# Substitutions in a minibinder against mouse acidic leucine-rich nuclear phosphoprotein 32 family member C

The target was putative acidic leucine-rich nuclear phosphoprotein 32 family member C from Mus musculus, possibly just one domain of it. The binding site combined a helical patch, a short strand and the neighboring loops. All structures and binding effects described here were predicted by computation, and none was measured.

Target sequence: MEMDKQIYLELWNRTPSDVKELVLDSCKSIEGKIEGLTDEFEELEFLSTINVGLTFISNLPKLNKLKKLELSENRISGDLEVLAEKCPNLKHLNLSGNKIKDLSTIELLKKLENLKSLDLFNC

Starting binder sequence: SPKFPFKKVDLGENAEEIEKIIKKMPKKSEEAARYKIVLLLVYRHQGRKKDIKNILEELIEIIKDGDDPELLKYFREELEEIKKQ

Backbone model:
């Protein structure tokens, strides 16, 4: 199922501001980006987009309460500095099974000042 | 070819397992440099200034002949700041 359609179904009769957790694992990204997520999800604490075909995350909306982000099994290779700007309170980041190899890309994760755990397995 | 062989890294915990993995690698390999940057994240998180100094010296030696002059500059600047303390 496409990511934006899955988000629409997950909302049911709620507003985005009522949602604390979104699990979109194995959904389809059409353009290789996060689709259907807006800054209206202001209470979101957990986002999972495992194996959805992501190539970049630079379009992430501002998610001030996001604490855990699961991005494993995608095709992400860079543009991680956006996480410090858009997800400043992130504590747990899973990037396992992606394409992250550049030293400067890994170094930019230092900007996540609240980070407690990092998973780069099989990158 | 080797990939990141360690799973979830808790930045507040003992880095001994990562250090052991790195010790088995060629000192100047690109793969070792990636793991050393993860160690640098751990050491910064824990405030381990001596370990930060040592790992920066190792990283600088690996990347000085590479193609990322901005990263080299940032590592050298951080190393100089630590030496002043």
């Amino acid at each position: 199922m496409e990511m934006d359609k899955q988000i629409y179904l997950e909302l049911w009769n709620r507003t985005p501001s009522d949602v604390k957790e979104l699990v979109l694992d194995s959904c389809k990204s059409i353009e290789g980006k996060i689709e259907g997520l807006t800054d209206e999800f202001e209470e979101l604490e957990f986002l999972s987009t495992i194996n959805v075909g992501l190539t970049f995350i630079s379009n992430l909306p501002k998610l001030n309460k996001l604490k855990k982000l699961e991005l494993s099994e995608n095709r992400i290779s860079g543009d991680l500095e956006v996480l410090a700007e858009k997800c400043p309170n992130l504590k747990h980041l899973n990037l396992s099974g992606n394409k992250i190899k550049d030293l400067s890309t890994i170094e930019l994760l230092k900007k996540l000042e609240n980070l407690k755990s990092l998973d780069l397995f099989n990158c | 070819s080797p990939k990141f062989p360690f799973k979830k890294v808790d930045l507040g915990e003992n880095a001994e397992e990562i250090e052991k993995i790195i010790k088995k690698m060629p000192k100047k390999s690109e793969e070792a440099a990636r793991y050393k940057i993860v160690l640098l994240l751990v050491y910064r998180h824990q405030g381990r200034k001596k370990d930060i100094k040592n790992i920066l010296e190792e990283l600088i030696e690996i990347i000085k002949d590479g193609d990322d002059p901005e990263l080299l500059k940032y590592f050298r600047e951080e190393l100089e700041e630590i030496k002043k303390q």

The binder had 85 residues, so every residue numbered 100 or above belongs to the target. The binder's N-terminal loop lay along target L115 to C123, with F4, V9 and L11 making backbone hydrogen bonds to N122, L118 and K116, respectively. Binder helices 2 and 4 covered the helical patch of L103, I106, E107, L109 and K110.

Each candidate was built from, and compared with, the incumbent, meaning the best design so far.

## Candidate 1: F6I, K8N and L11F

In F6->I + K8->N + L11->F, all three substitutions fell in the N-terminal loop. F6 had grazed target F121, K8 had rested on S117, and L11 had lain against L115 and K116. The predicted binding verdict was favorable, and this candidate became the incumbent.

F11 kept leucine's contacts and backbone bond and also reached L118, while I6 and N8 made only glancing contacts with the strand. The larger ring may have covered more nonpolar surface, but its contribution was not isolated.

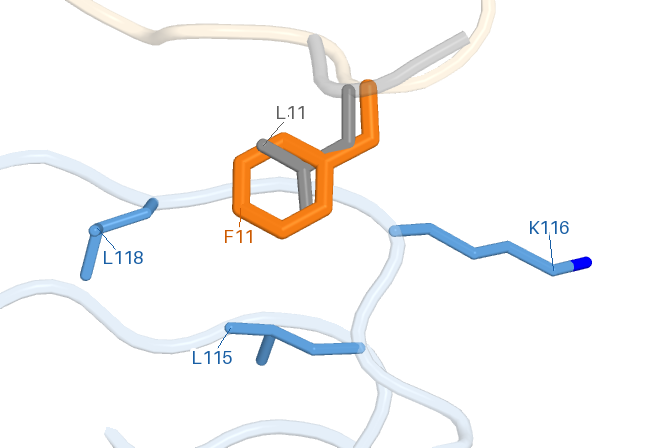
Binder L11->F beside target L115, K116 and L118, with the old side chain gray, the new one orange and the target residues blue. Each close-up shows one of several predicted models, with close polar atoms joined by dashes; only those that persist from model to model count as bonds in the text.

## Candidate 2: K7->F + R34->I + L41->I

Loop residue K7 had leaned on target F121. In helix 2, R34 had touched K101, L103 and I106, and L41 had touched L109 and K110. Together the substitutions greatly weakened predicted binding, and the incumbent stayed.

The binder shifted. I34 retained only I106, and I41 traded L109 for E107. Although F7 formed a backbone bond to L118, V9 and F11 lost theirs. Disrupted pairing with the target strand was a plausible cause.

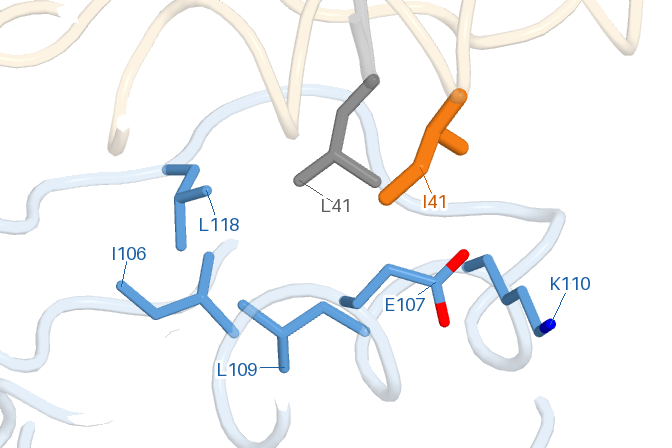
Binder L41->I with target I106, E107, L109, K110 and L118.

## Candidate 3: F4->I + P5->Y + D68->Y

In the incumbent, F4 had rested on target F121, P5 had brushed the same ring, and D68, in a later loop, had grazed S104. The set seemed inconsequential for predicted binding and was not kept.

I4 contacted L120 and made backbone bonds to N122 and C123. Y5 lay against F121 and N122, while Y68 touched L103 and hydrogen-bonded to D102. The contacts did not explain why these additions brought no benefit.

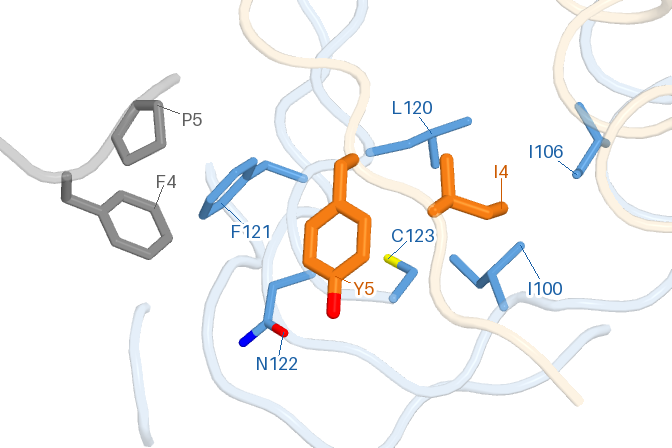
Binder F4->I + P5->Y near target L120, F121, N122 and C123, with the old binder laid onto the new pose.

## Candidate 4: K7->R + N8->K + I37->T

K7 had contacted target F121, N8 had skimmed the strand, and I37 in helix 2 had sat against L103, I106 and E107. For this combination the computed binding verdict was neutral, leaving the incumbent in place.

R7 moved off F121, K8 settled on S117, and T37 kept I106 and E107 but lost L103. Threonine branches close to the backbone, as isoleucine does, and may have preserved enough of the fit.

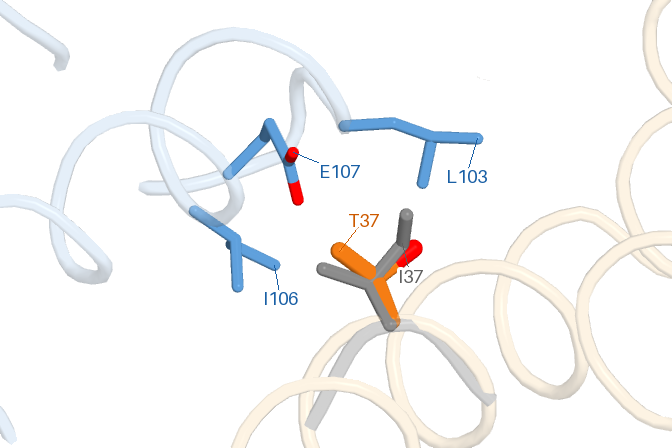
Binder I37->T with target L103, I106 and E107.

## Candidate 5: K7->V + F11->M + I63->Y

K7 had lain on target F121, F11 had covered L115, K116 and L118, and I63 in helix 3 had just reached L103. These substitutions sharply weakened predicted binding and were discarded.

The binder could not be placed reliably on the target, so there were no new contacts to interpret. Changing two contact residues in the loop might have loosened it, or the bulky tyrosine might have disturbed the helices.

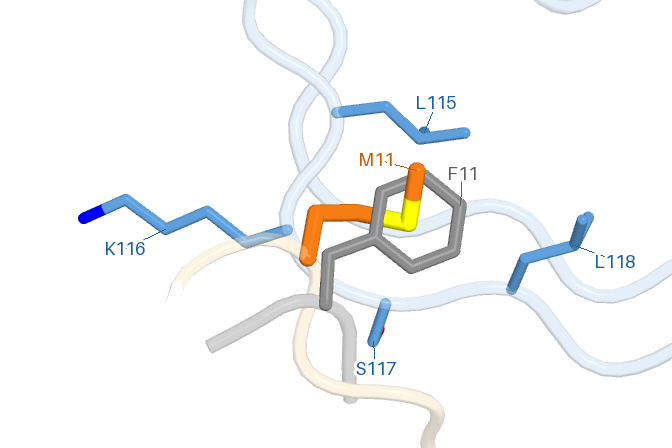
Binder F11->M with target L115, K116, S117 and L118.

## Candidate 6: R34->M + I37->M + L40->N

Along helix 2, R34 had contacted target K101, L103 and I106, I37 had contacted L103, I106 and E107, and L40 had brushed E107. Placed in the incumbent, the set seemed highly unfavorable to predicted binding and was dropped.

M34 touched only I106, M37 kept isoleucine's partners, and N40 grazed K110. Nearby, binder R44 lost its salt bridge to target E107. Losing that charge pair may have mattered, as may introducing asparagine, a poor helix former.

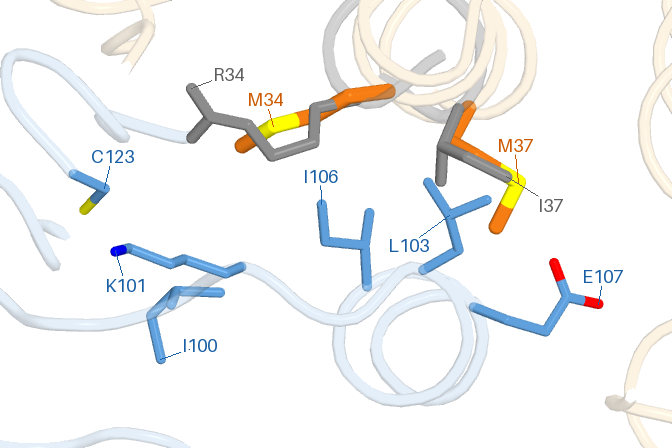
Binder R34->M + I37->M near target K101, L103, I106 and E107.

## Candidate 7: N8->R + R34->L + I37->V

N8 had lightly touched the target strand. R34 and I37 had shared L103 and I106, with R34 also reaching K101 and I37 reaching E107. The modelled binding verdict was neutral, and the incumbent remained.

R8 rested on S117, L34 touched only L103, and V37 retained isoleucine's partners. Arginine at position 34 thus appeared dispensable here, which argued against blaming its loss alone for candidates 2 and 6.

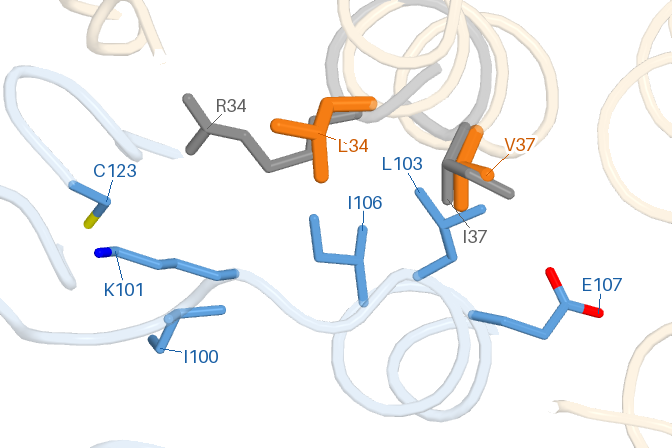
Binder R34->L + I37->V near target K101, L103, I106 and E107.

## Candidate 8: N8->H + I37->F + R44->W

N8 had skimmed the target strand, and I37 had sat on L103, I106 and E107. Farther along helix 2, R44 had paired with the negative E107, close to the positive K110. The substitutions greatly weakened computed binding and were not retained.

The binder moved, taking A33 and R34 off L103. F37 now touched D102 and I106, and W44 lay on K110 but could not form a salt bridge. New bonds from H8 to D119 and from R34 to D102 apparently did not compensate. The large rings may have unseated helix 2 while its charge pairing with E107 was removed.

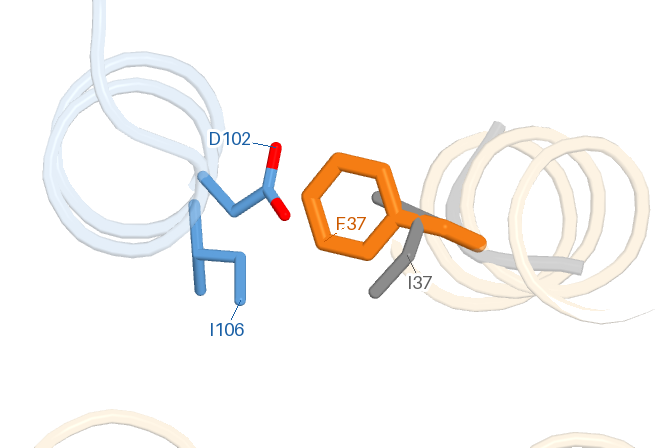
Binder I37->F with target D102 and I106, the old binder laid onto the new pose.

## Candidate 9: K3->R + K7->F + D10->E

In the incumbent's N-terminal loop, K3 had lacked a consistent partner, K7 had rested on target F121, and D10 had grazed K116 and S117. The combination seemed unfavorable to predicted binding and was set aside.

R3 and E10 behaved much like their predecessors. F7 left F121 and formed a backbone bond to L120, while I6 took up contact with F121. Because the other substitutions were conservative, a loop rearrangement around F7 was the likeliest explanation.

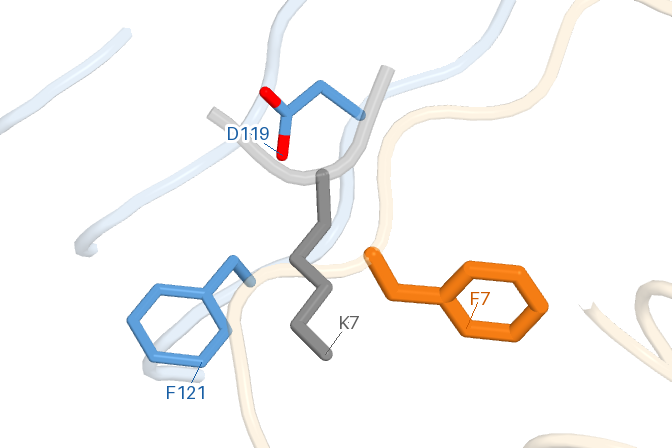
Binder K7->F with target D119 and F121.

## Candidate 10: P5->K + K7->R + V9->I

P5 had brushed target F121, K7 had lain against it, and V9 had shared a backbone bond with L118. For these loop substitutions the predicted binding verdict was favorable, and the candidate became the incumbent.

K5 grazed F121 and N122, R7 stayed on F121, and I9 kept the backbone bond. Such similar contacts did not explain the gain. Removing proline may have let the loop settle, and arginine can stack on aromatic rings, although K7->R had also appeared in the neutral candidate 4.

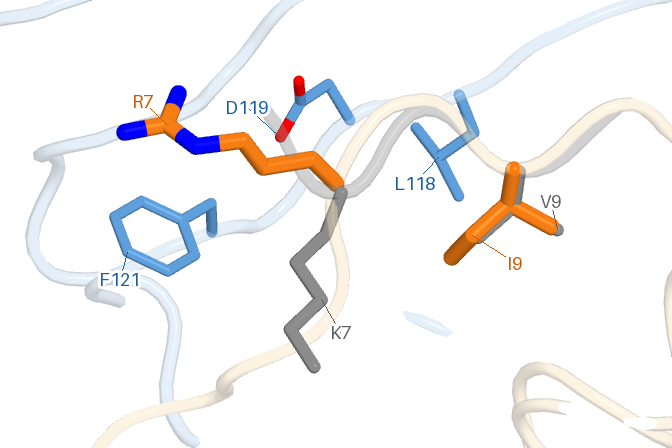
Binder V9->I + K7->R with target L118, D119 and F121.

## Candidate 11: F4->M + I18->L + E70->A

F4 had now been touching target L120, with backbone bonds to N122 and C123. Neither I18 in helix 1 nor E70 in helix 4 had a regular target partner. The set had essentially no effect on predicted binding and was not kept.

M4 reproduced phenylalanine's contacts, and L18 and A70 gained none. Together with candidate 3, this suggested that position 4 accepted several hydrophobic shapes.

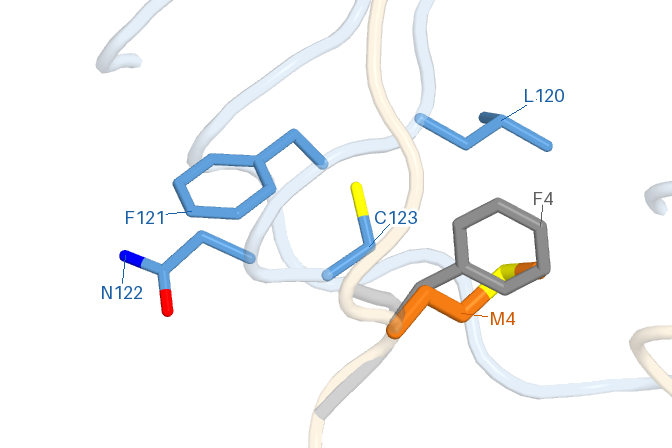
Binder F4->M with target L120, F121, N122 and C123.

## Candidate 12: M25->L + K49->L + Y74->A

M25 in a loop, K49 in helix 3 and Y74 in helix 4 had all lacked persistent contact with the target. The substitutions seemed slightly favorable to predicted binding, and this candidate became the incumbent.

The new residues also stayed off the interface. Elsewhere, binder F4 gained contact with I106 and F121, and R44 with K110. The small benefit may have come indirectly, through an adjustment of the binder's fold.

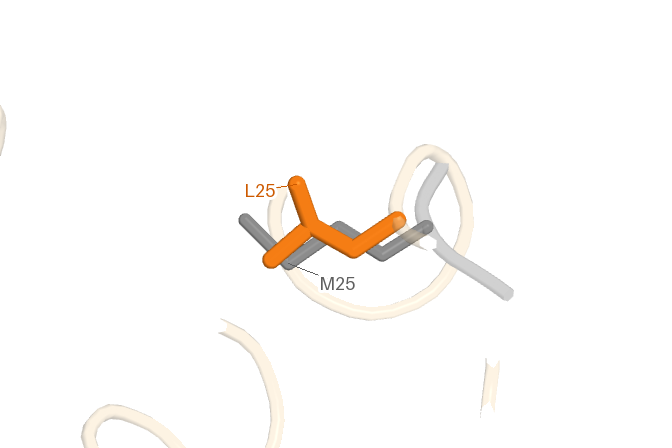
Binder M25->L, with no target residue near enough to be drawn.

## Candidate 13: K3->Q + F11->L + R34->L

K3 had touched target N122 and C123, and F11 had covered L115, K116 and L118. R34 had contacted K101, L103 and I106 and hydrogen-bonded to the K101 backbone. The computed binding verdict was neutral, so the incumbent stood.

Q3 kept lysine's partners, L11 lost L118 but retained its backbone bond, and L34 only skimmed L103 and I106. F4 also lost contacts. New hydrogen bonds from binder S1 to K101 and from K5 to N122 may have offset these losses.

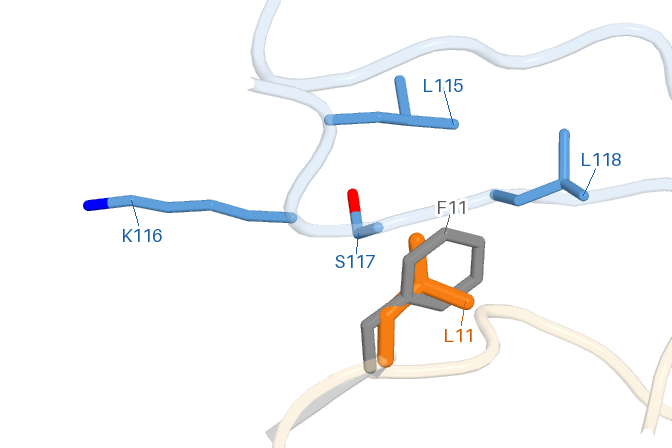
Binder F11->L with target L115, K116, S117 and L118.

## Candidate 14: R7->K + F11->L + L49->K

Each substitution restored a starting residue. R7 had rested on target F121, F11 had covered L115, K116 and L118, and L49 had lacked a stable partner. The reversions left predicted binding about the same and were not adopted.

K7 still touched F121, K49 stayed off the interface, and L11 held L115 and K116. This second neutral result with leucine cautioned against crediting F11 alone for the gain in candidate 1.

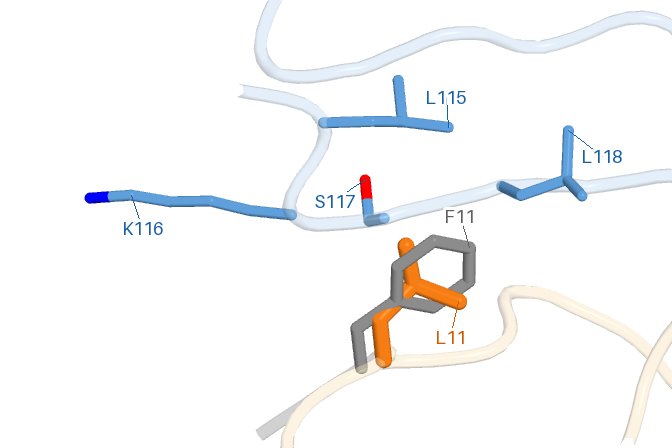
Binder F11->L beside target L115, K116, S117 and L118.

## The final design

Candidate 12 was the best overall, with a confidently modelled interface and far better predicted binding than the start. It carried P5->K + F6->I + K7->R + K8->N + V9->I + L11->F + M25->L + K49->L + Y74->A.

Final binder sequence: SPKFKIRNIDFGENAEEIEKIIKKLPKKSEEAARYKIVLLLVYRHQGRLKDIKNILEELIEIIKDGDDPELLKAFREELEEIKKQ

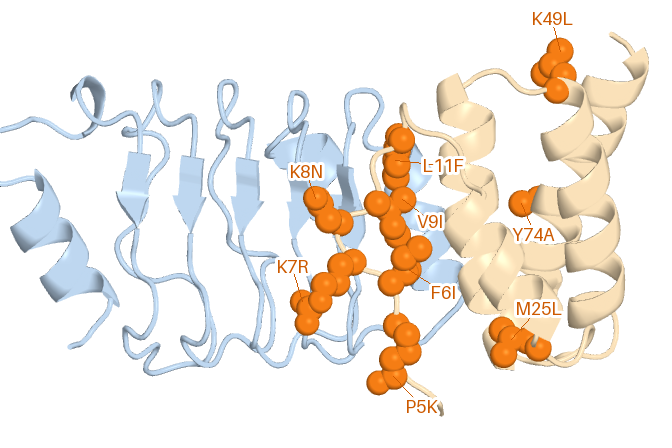
The whole final complex, with the target pale blue, the binder pale orange and the side chains that differ from the start shown as orange spheres.

## What this target wants from a binder

The predictions favored an N-terminal loop held by backbone bonds from binder positions 4, 9 and 11 to target N122 and C123, L118, and K116, respectively. Hydrophobic side chains suited these anchors: phenylalanine, isoleucine or methionine at 4, valine or isoleucine at 9, and phenylalanine or leucine at 11. Position 7 fared best with lysine or arginine near target F121.

On the helical patch, the predictions favored compact, branched residues at binder position 37, where isoleucine, valine and threonine were all tolerated. Every incumbent also kept L41 beside target L109 and K110, R44 opposite E107, and the untested A33, L71 and F75 around L103 and E107. Position 34 accepted leucine as well as arginine.

The predictions argued against phenylalanine or valine at 7, methionine or phenylalanine at 37, and changes that broke the salt bridge to E107 or the loop's backbone pairing. Because substitutions always came in groups, each of these preferences remained an inference.